Student: The target is a DUF2158 domain-containing protein from Bradyrhizobium. Its site combines strands, loops and a short helical stretch.

Target sequence: MELKAGDIVMLKSGGQPLTVADVKGDDVICLWMGAEGDLFRETLPLAVLEHLEELDDEDEDEDDEDEE

Starting antibody Fv: VH: EVQLLESGGGLVQPGGSLRLSCAASGFTFSTRFMSWVRQAPGKGLEWVSSIDKDGSLIYYADSVKGRFTISRDNSKNTLYLQMNSLRAEDTAVYYCARNIYDGSTYEFGIDVWGQGTTVTVSS VL: QAVLTQPASLSASPGASASLTCTLRSGLNVRYFVIYWYQQKPGSPPQYLLRYKSDSKKQQGSGVPSRFSGSKDASANAGILLISGLQSEDEADYYCMIVDVHRYVFGGGTKLTVL

The predicted pose of the binder on its target:
Amino acid sequence: MELKAGDIVMLKSGGQPLTVADVKGDDVICLWMGAEGDLFRETLPLAVLEHLEELDDEDEDEDDEDEE
Amino acid sequence: EVQLLESGGGLVQPGGSLRLSCAASGFTFSTRFMSWVRQAPGKGLEWVSSIDKDGSLIYYADSVKGRFTISRDNSKNTLYLQMNSLRAEDTAVYYCARNIYDGSTYEFGIDVWGQGTTVTVSS
Amino acid sequence: QAVLTQPASLSASPGASASLTCTLRSGLNVRYFVIYWYQQKPGSPPQYLLRYKSDSKKQQGSGVPSRFSGSKDASANAGILLISGLQSEDEADYYCMIVDVHRYVFGGGTKLTVL
């Protein structure tokens, strides 16, 4: 999986989406916003990340089936 | 069979130090993310620290930052926890834990636990 | 406010079902989390049971009977461990866990009594 700055990722263990700030080999600098507007930063292993699209509609029970 | 065997627990005075070891067998240790989790007597589980497969990324619970150091020696299939400036609230059974690998990807969840080693911090 | 809240105890009869809840605090959305479940019997280390994100993203632990299953109640912001066909050996403490970025957070545990 190739990541670059600006990509939106999630941990395979779940949680809020993270923004990639930088990639240094297998080390990915990730950013997210707290509820109070604070910016948080953490370096995470590439191997535990996936693109946000892994969160599809089958993870939720929605009423949209009637509407298409 | 997959085994994690902790050692190095014991009785120590407040302010003292102790080094825990975890011998791993039955899997390729150098490819796995590893963790320490503790349990105070009669209490629930509390995460302590995690380390990635080559030791380049390390995470600590706030309660132990600056006092505990996680490390690993992949040539010896061994995980370590150096505990300094020990406090009474560090009294617990310490479990070595292996993070999940689902055949293609790593994740932070835990799938294998050791038997634990007991640390008692008491005057 | 605790990050994960579990009821302290739950009792159920042999052969019945038990539904163990793990509620995330406000500000976290259970939809986005993988909920990990662990069983611990007295004097023993925890044992991995299963993880659940969705019906398509779940995994049973090795050797864990299919009568253990995971789900979510989105309206309650909770993960659920369902144990059907309760047996006396299911009497144990049950912990949920999430991983919030790099921080592992366990619930306080539920003591299940089978009586």

How should I read the variants?

Tutor: Structures and the effects of each change come from computation, not measurement. HC and LC mark the antibody's heavy and light chains, and residues without either label belong to the target. Numbering is sequential along each chain.

Student: HC Tyr59, in CDR-H2, rests against Glu42 and hydrogen-bonds to the Thr43 backbone. What verdict would you give HC tyrosine 59 to glutamate?

Tutor: Unfavourable; predicted binding goes down. No reliable pose emerges, but losing the ring and placing a negative charge near Glu42 could both hurt.

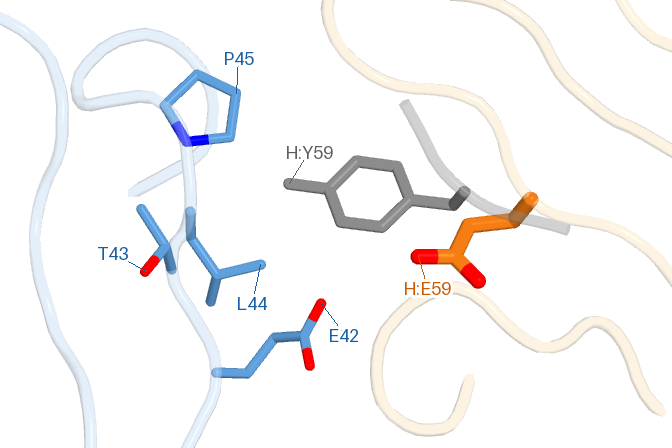
HC tyrosine 59 (gray) to glutamate (orange), with target Glu42, Thr43, Leu44 and Pro45 in blue. Only one of the repeated predictions is pictured each time, with dashes for its possible hydrogen bonds; the description keeps to bonds found in a majority of the models.

Student: LC His102, in CDR-L3, also meets Glu42. Is LC histidine 102 to phenylalanine likely to gain or lose affinity?

Tutor: It is predicted to lose a great deal. The complex cannot be placed confidently; perhaps a wholly nonpolar ring suits the acidic neighbour poorly.

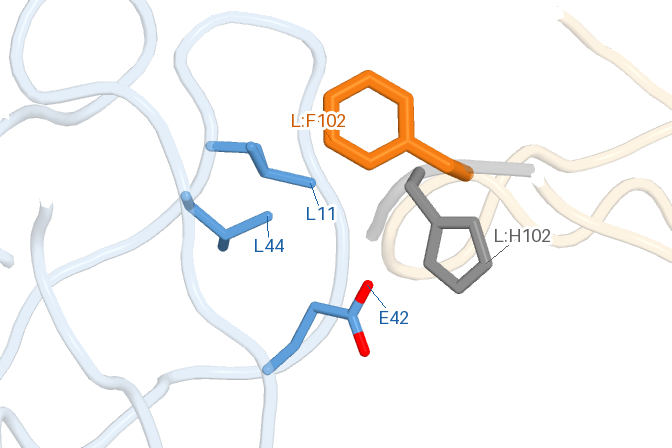
LC histidine 102 to phenylalanine, with target Leu11, Glu42 and Leu44.

Student: At that same Glu42 contact, would LC histidine 102 to proline tighten or loosen the grip?

Tutor: Loosen it, by prediction. Proline still touches Glu42, while LC Val101 trades Glu42 for Leu11. Neither replacement can donate a side-chain hydrogen bond, so histidine's polarity may matter.

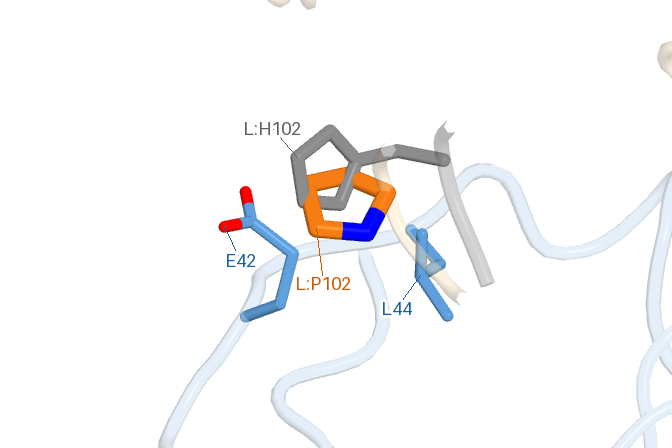
LC histidine 102 to proline, with target Glu42 and Leu44.

Student: HC Tyr106, in CDR-H3, lies against Ala47. If the working design acquires HC tyrosine 106 to lysine, which direction would binding move?

Tutor: Sharply downward, the prediction says. There is no trustworthy pose, though a flexible, charged chain probably covers alanine's methyl group less well than a ring does.

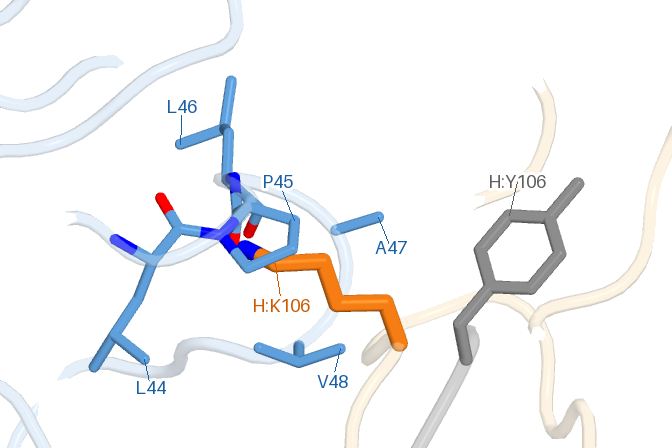
HC tyrosine 106 to lysine, laid onto the earlier design's pose, with target Pro45, Ala47 and Val48.

Student: LC Tyr36, in CDR-L1, sits against Ser13. What is your verdict on LC tyrosine 36 to lysine?

Tutor: Strongly favourable; predicted binding goes well up, and this becomes the working design. Lysine only grazes Ser13, so its contacts do not explain the gain. Removing a bulky ring may let the target's loop settle better.

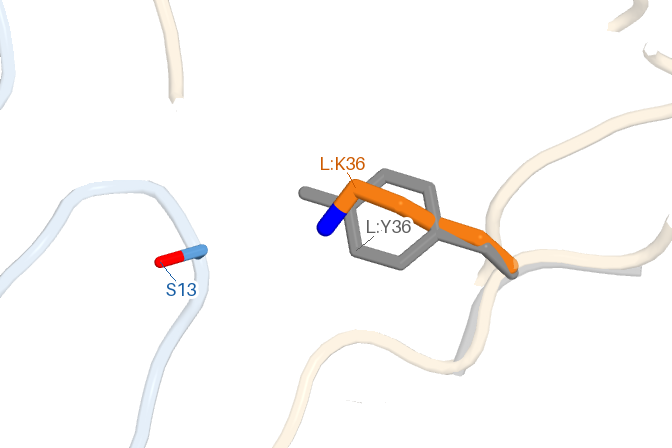
LC tyrosine 36 to lysine, with target Ser13.

Student: HC Phe108, in CDR-H3, now contacts Leu11, Leu44, Pro45 and Val48. Assess whether HC phenylalanine 108 to tyrosine gains or loses affinity.

Tutor: It is expected to lose affinity. Tyrosine keeps Leu11 and Val48 but leaves Leu44 and Pro45, and the backbone hydrogen bond between LC Val34 and Ser13 disappears. This hydrophobic patch probably accommodates a hydroxyl poorly.

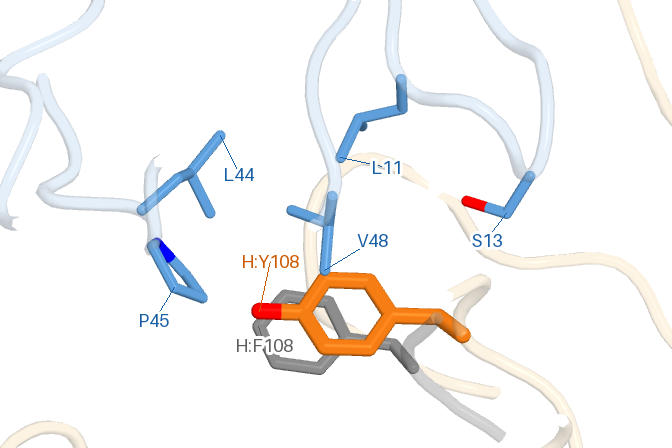
HC phenylalanine 108 to tyrosine, with target Leu11, Leu44, Pro45 and Val48.

Student: Back at the ring touching Glu42 and bonding to Thr43, would HC tyrosine 59 to asparagine tighten or loosen the grip?

Tutor: Loosen it greatly, as modelled, with no dependable pose. Asparagine is neutral, so charge repulsion cannot be the whole story here. It probably lacks tyrosine's reach and packing surface.

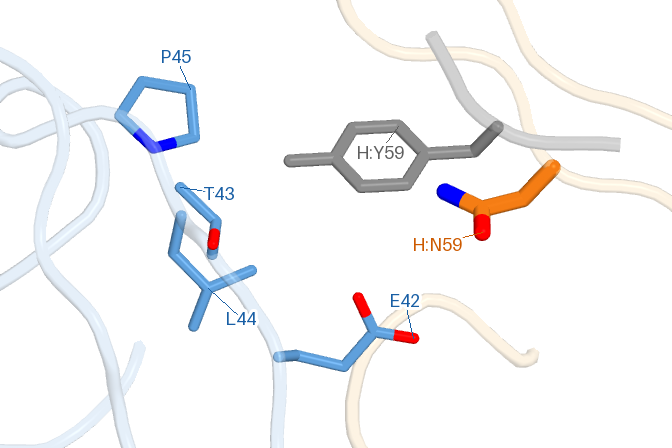
HC tyrosine 59 to asparagine, with target Glu42 and Thr43.

Student: LC Tyr32, in CDR-L1, covers Gly15, and their backbones share a hydrogen bond. With LC tyrosine 32 to arginine, which way would binding move?

Tutor: Downward, according to the prediction. The backbone bond survives, but arginine leans on Pro17 and Leu55 instead of Gly15, and HC Phe108 loses Leu44. A flat ring may fit better over glycine's exposed backbone.

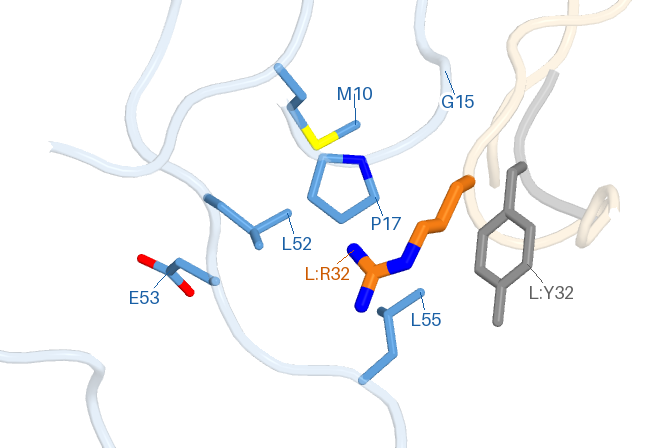
LC tyrosine 32 to arginine, with target Gly15, Pro17 and Leu55.

Student: Neighbouring LC Phe33 also rests on Gly15. How would you judge LC phenylalanine 33 to leucine?

Tutor: Very unfavourable; computed binding falls steeply. Leucine merely brushes Ser13, Gly14 and Gly15, and LC Tyr32 loses its packing against Gly15 too. The adjacent rings seem to cover this loop together.

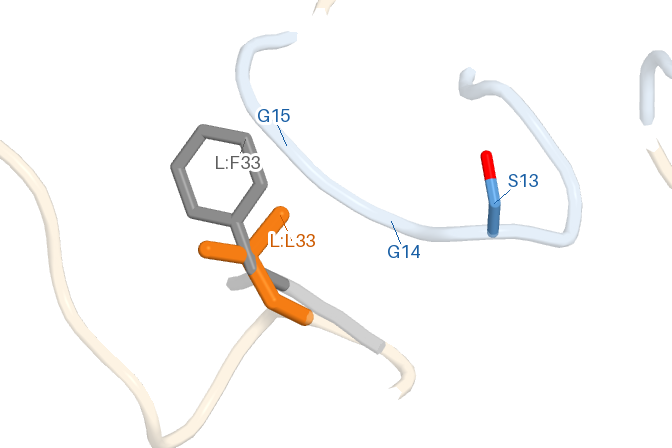
LC phenylalanine 33 to leucine, with target Ser13, Gly14 and Gly15.

Student: Consider HC tyrosine 59 to methionine, again replacing the partner of Glu42 and Thr43. Is affinity likely to rise or fall?

Tutor: It is predicted to fall a long way, and the pose is uncertain. Methionine offers hydrophobic length but no ring or hydroxyl. Taken with glutamate and asparagine, it suggests this position needs tyrosine's shape, its hydrogen bond, or both.

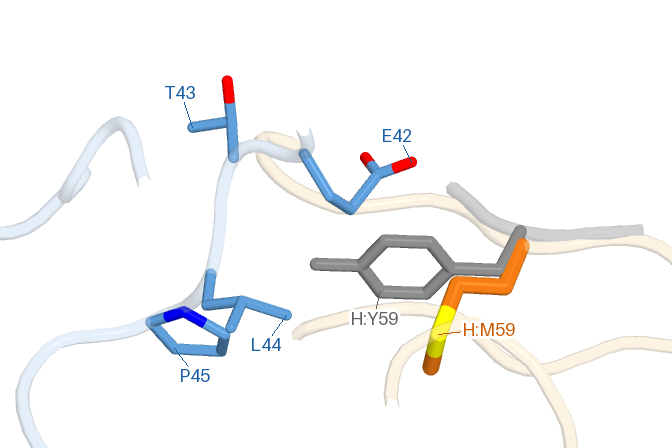
HC tyrosine 59 to methionine, laid onto the earlier design's pose, with target Glu42 and Thr43.

Student: HC Glu107, in CDR-H3, lies against Lys12. Would HC glutamate 107 to tyrosine tighten or loosen the hold?

Tutor: The modelled hold loosens greatly. Tyrosine touches Lys12 and Ser13, and LC Lys36 gains a hydrogen bond to the Ser13 backbone. Those additions may fail to repay the loss of a negative charge near Lys12, although glutamate shows no salt bridge there.

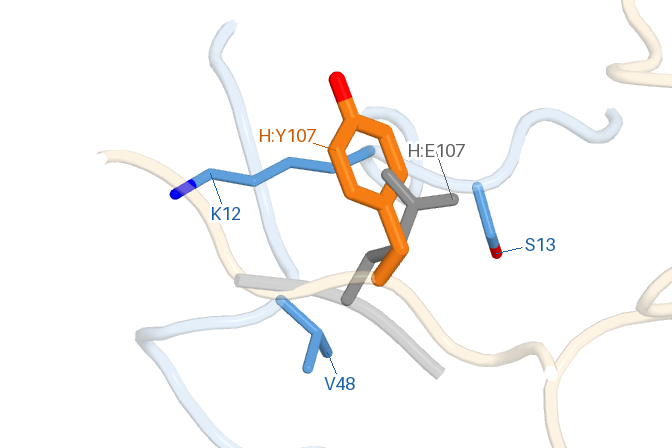
HC glutamate 107 to tyrosine, with target Lys12, Ser13 and Val48.

Student: HC Leu57, in CDR-H2, nestles against Asp27, Thr43, Leu44 and Pro45. Suppose the working design takes HC leucine 57 to tryptophan: where would binding go?

Tutor: Far downward, by prediction. Tryptophan keeps those partners, adds Asp26 and hydrogen-bonds to Asp27. Elsewhere LC Tyr32 reaches Leu55, but HC Phe108 loses Leu44 and LC Val34 loses its backbone bond to Ser13. The large ring may gain local contacts by nudging the target out of its seat.

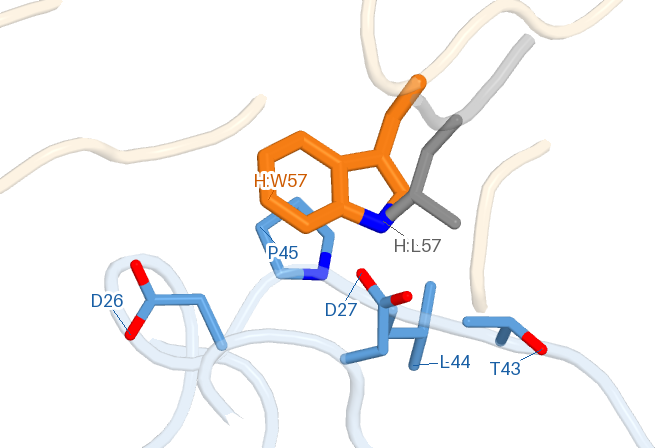
HC leucine 57 to tryptophan, with target Asp26, Asp27, Thr43, Leu44 and Pro45.

Student: Returning to the ring on Leu11, Leu44, Pro45 and Val48, what verdict does HC phenylalanine 108 to leucine get?

Tutor: Very unfavourable; predicted binding drops heavily. Leucine retains only Val48 from that patch and picks up Ser13, while HC Tyr106 gains a backbone hydrogen bond with Ala47. Hydrophobicity alone seems insufficient: leucine is probably too small, where tyrosine is too polar or too long.

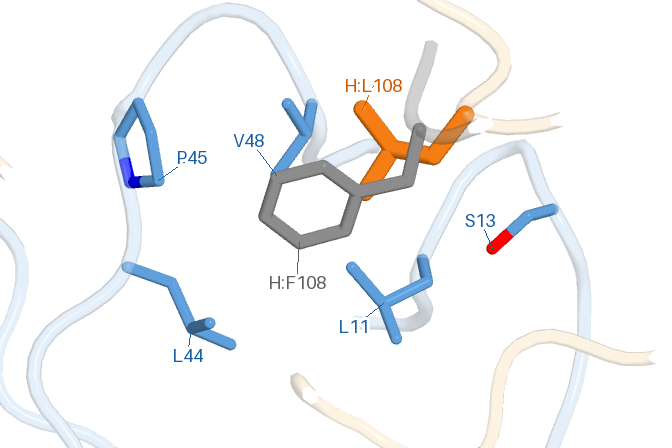
HC phenylalanine 108 to leucine, with target Leu11, Ser13, Leu44, Pro45 and Val48.

Student: LC Val99, in CDR-L3, touches Ser13. Would you expect LC valine 99 to glutamine to gain or lose affinity?

Tutor: A large loss is expected. Glutamine meets Leu11 instead, and both HC Phe108 and LC Val101 lose Leu44, though LC Arg31 gains a salt bridge with Glu60. A longer, polar side chain probably disturbs the hydrophobic centre.

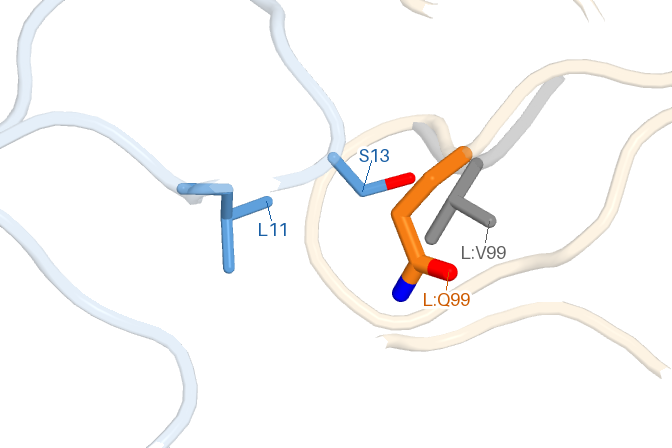
LC valine 99 to glutamine, with target Leu11 and Ser13.

Student: HC Phe33, in CDR-H1, contacts Pro45 and Val48 in the working design. Would HC phenylalanine 33 to leucine tighten or loosen the grip?

Tutor: Tighten it, as modelled, and the change is kept. Leucine only skims Pro45, and HC Phe108 loses that residue, but HC Ser56 gains a hydrogen bond to Asp27 and HC Tyr106 reaches Val48. A smaller side chain may give the neighbouring loops room to close in.

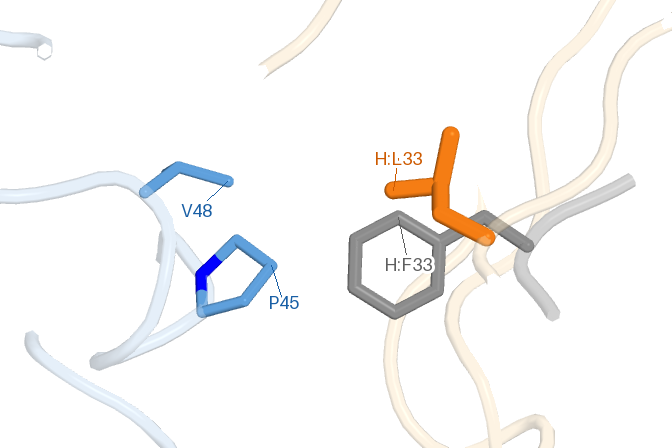
HC phenylalanine 33 to leucine, with target Pro45 and Val48.

Student: Which design comes out best overall?

Tutor: The one combining LC tyrosine 36 to lysine with HC phenylalanine 33 to leucine. It is predicted to bind far better than the start, with a confidently modelled interface.

Final design: VH: EVQLLESGGGLVQPGGSLRLSCAASGFTFSTRLMSWVRQAPGKGLEWVSSIDKDGSLIYYADSVKGRFTISRDNSKNTLYLQMNSLRAEDTAVYYCARNIYDGSTYEFGIDVWGQGTTVTVSS VL: QAVLTQPASLSASPGASASLTCTLRSGLNVRYFVIKWYQQKPGSPPQYLLRYKSDSKKQQGSGVPSRFSGSKDASANAGILLISGLQSEDEADYYCMIVDVHRYVFGGGTKLTVL

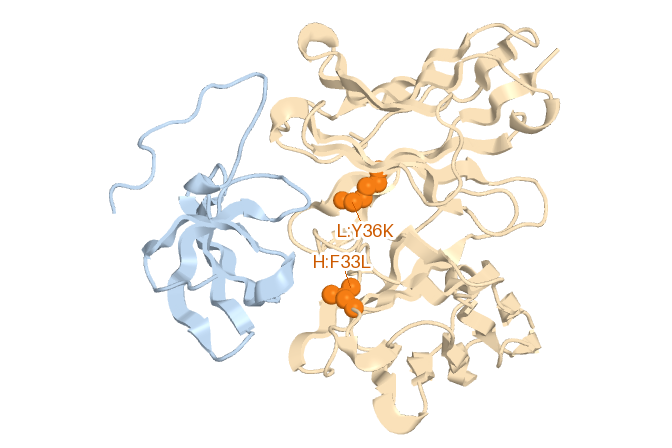
The whole final complex, with the target pale blue, the antibody pale orange and the side chains that differ from the start as orange spheres.

Student: So what does this target want from a binder?

Tutor: The predictions favour phenylalanine at HC 108 against Leu11, Leu44 and Val48, with compact hydrophobic neighbours at HC Leu57 and LC Val99. Beside Glu42, they favour HC Tyr59, which bonds to the Thr43 backbone, and polar LC His102. They also prefer aromatic LC Tyr32 and LC Phe33 over Gly15, aromatic HC Tyr106 on the helix, and acidic HC Glu107 beside Lys12.

The final model also has LC Val101 in the hydrophobic patch, the LC Val34 backbone bonded to Ser13, and salt bridges from HC Lys53 to Asp26 and LC Arg31 to Asp57, though no variant changes those positions.

Lysine at LC 36 and leucine at HC 33 are favoured over the original rings, possibly because they leave room. Elsewhere, the predictions argue against removing contact rings, putting polar groups into the hydrophobic centre, or adding bulk that wins local contacts while disturbing the rest of the interface.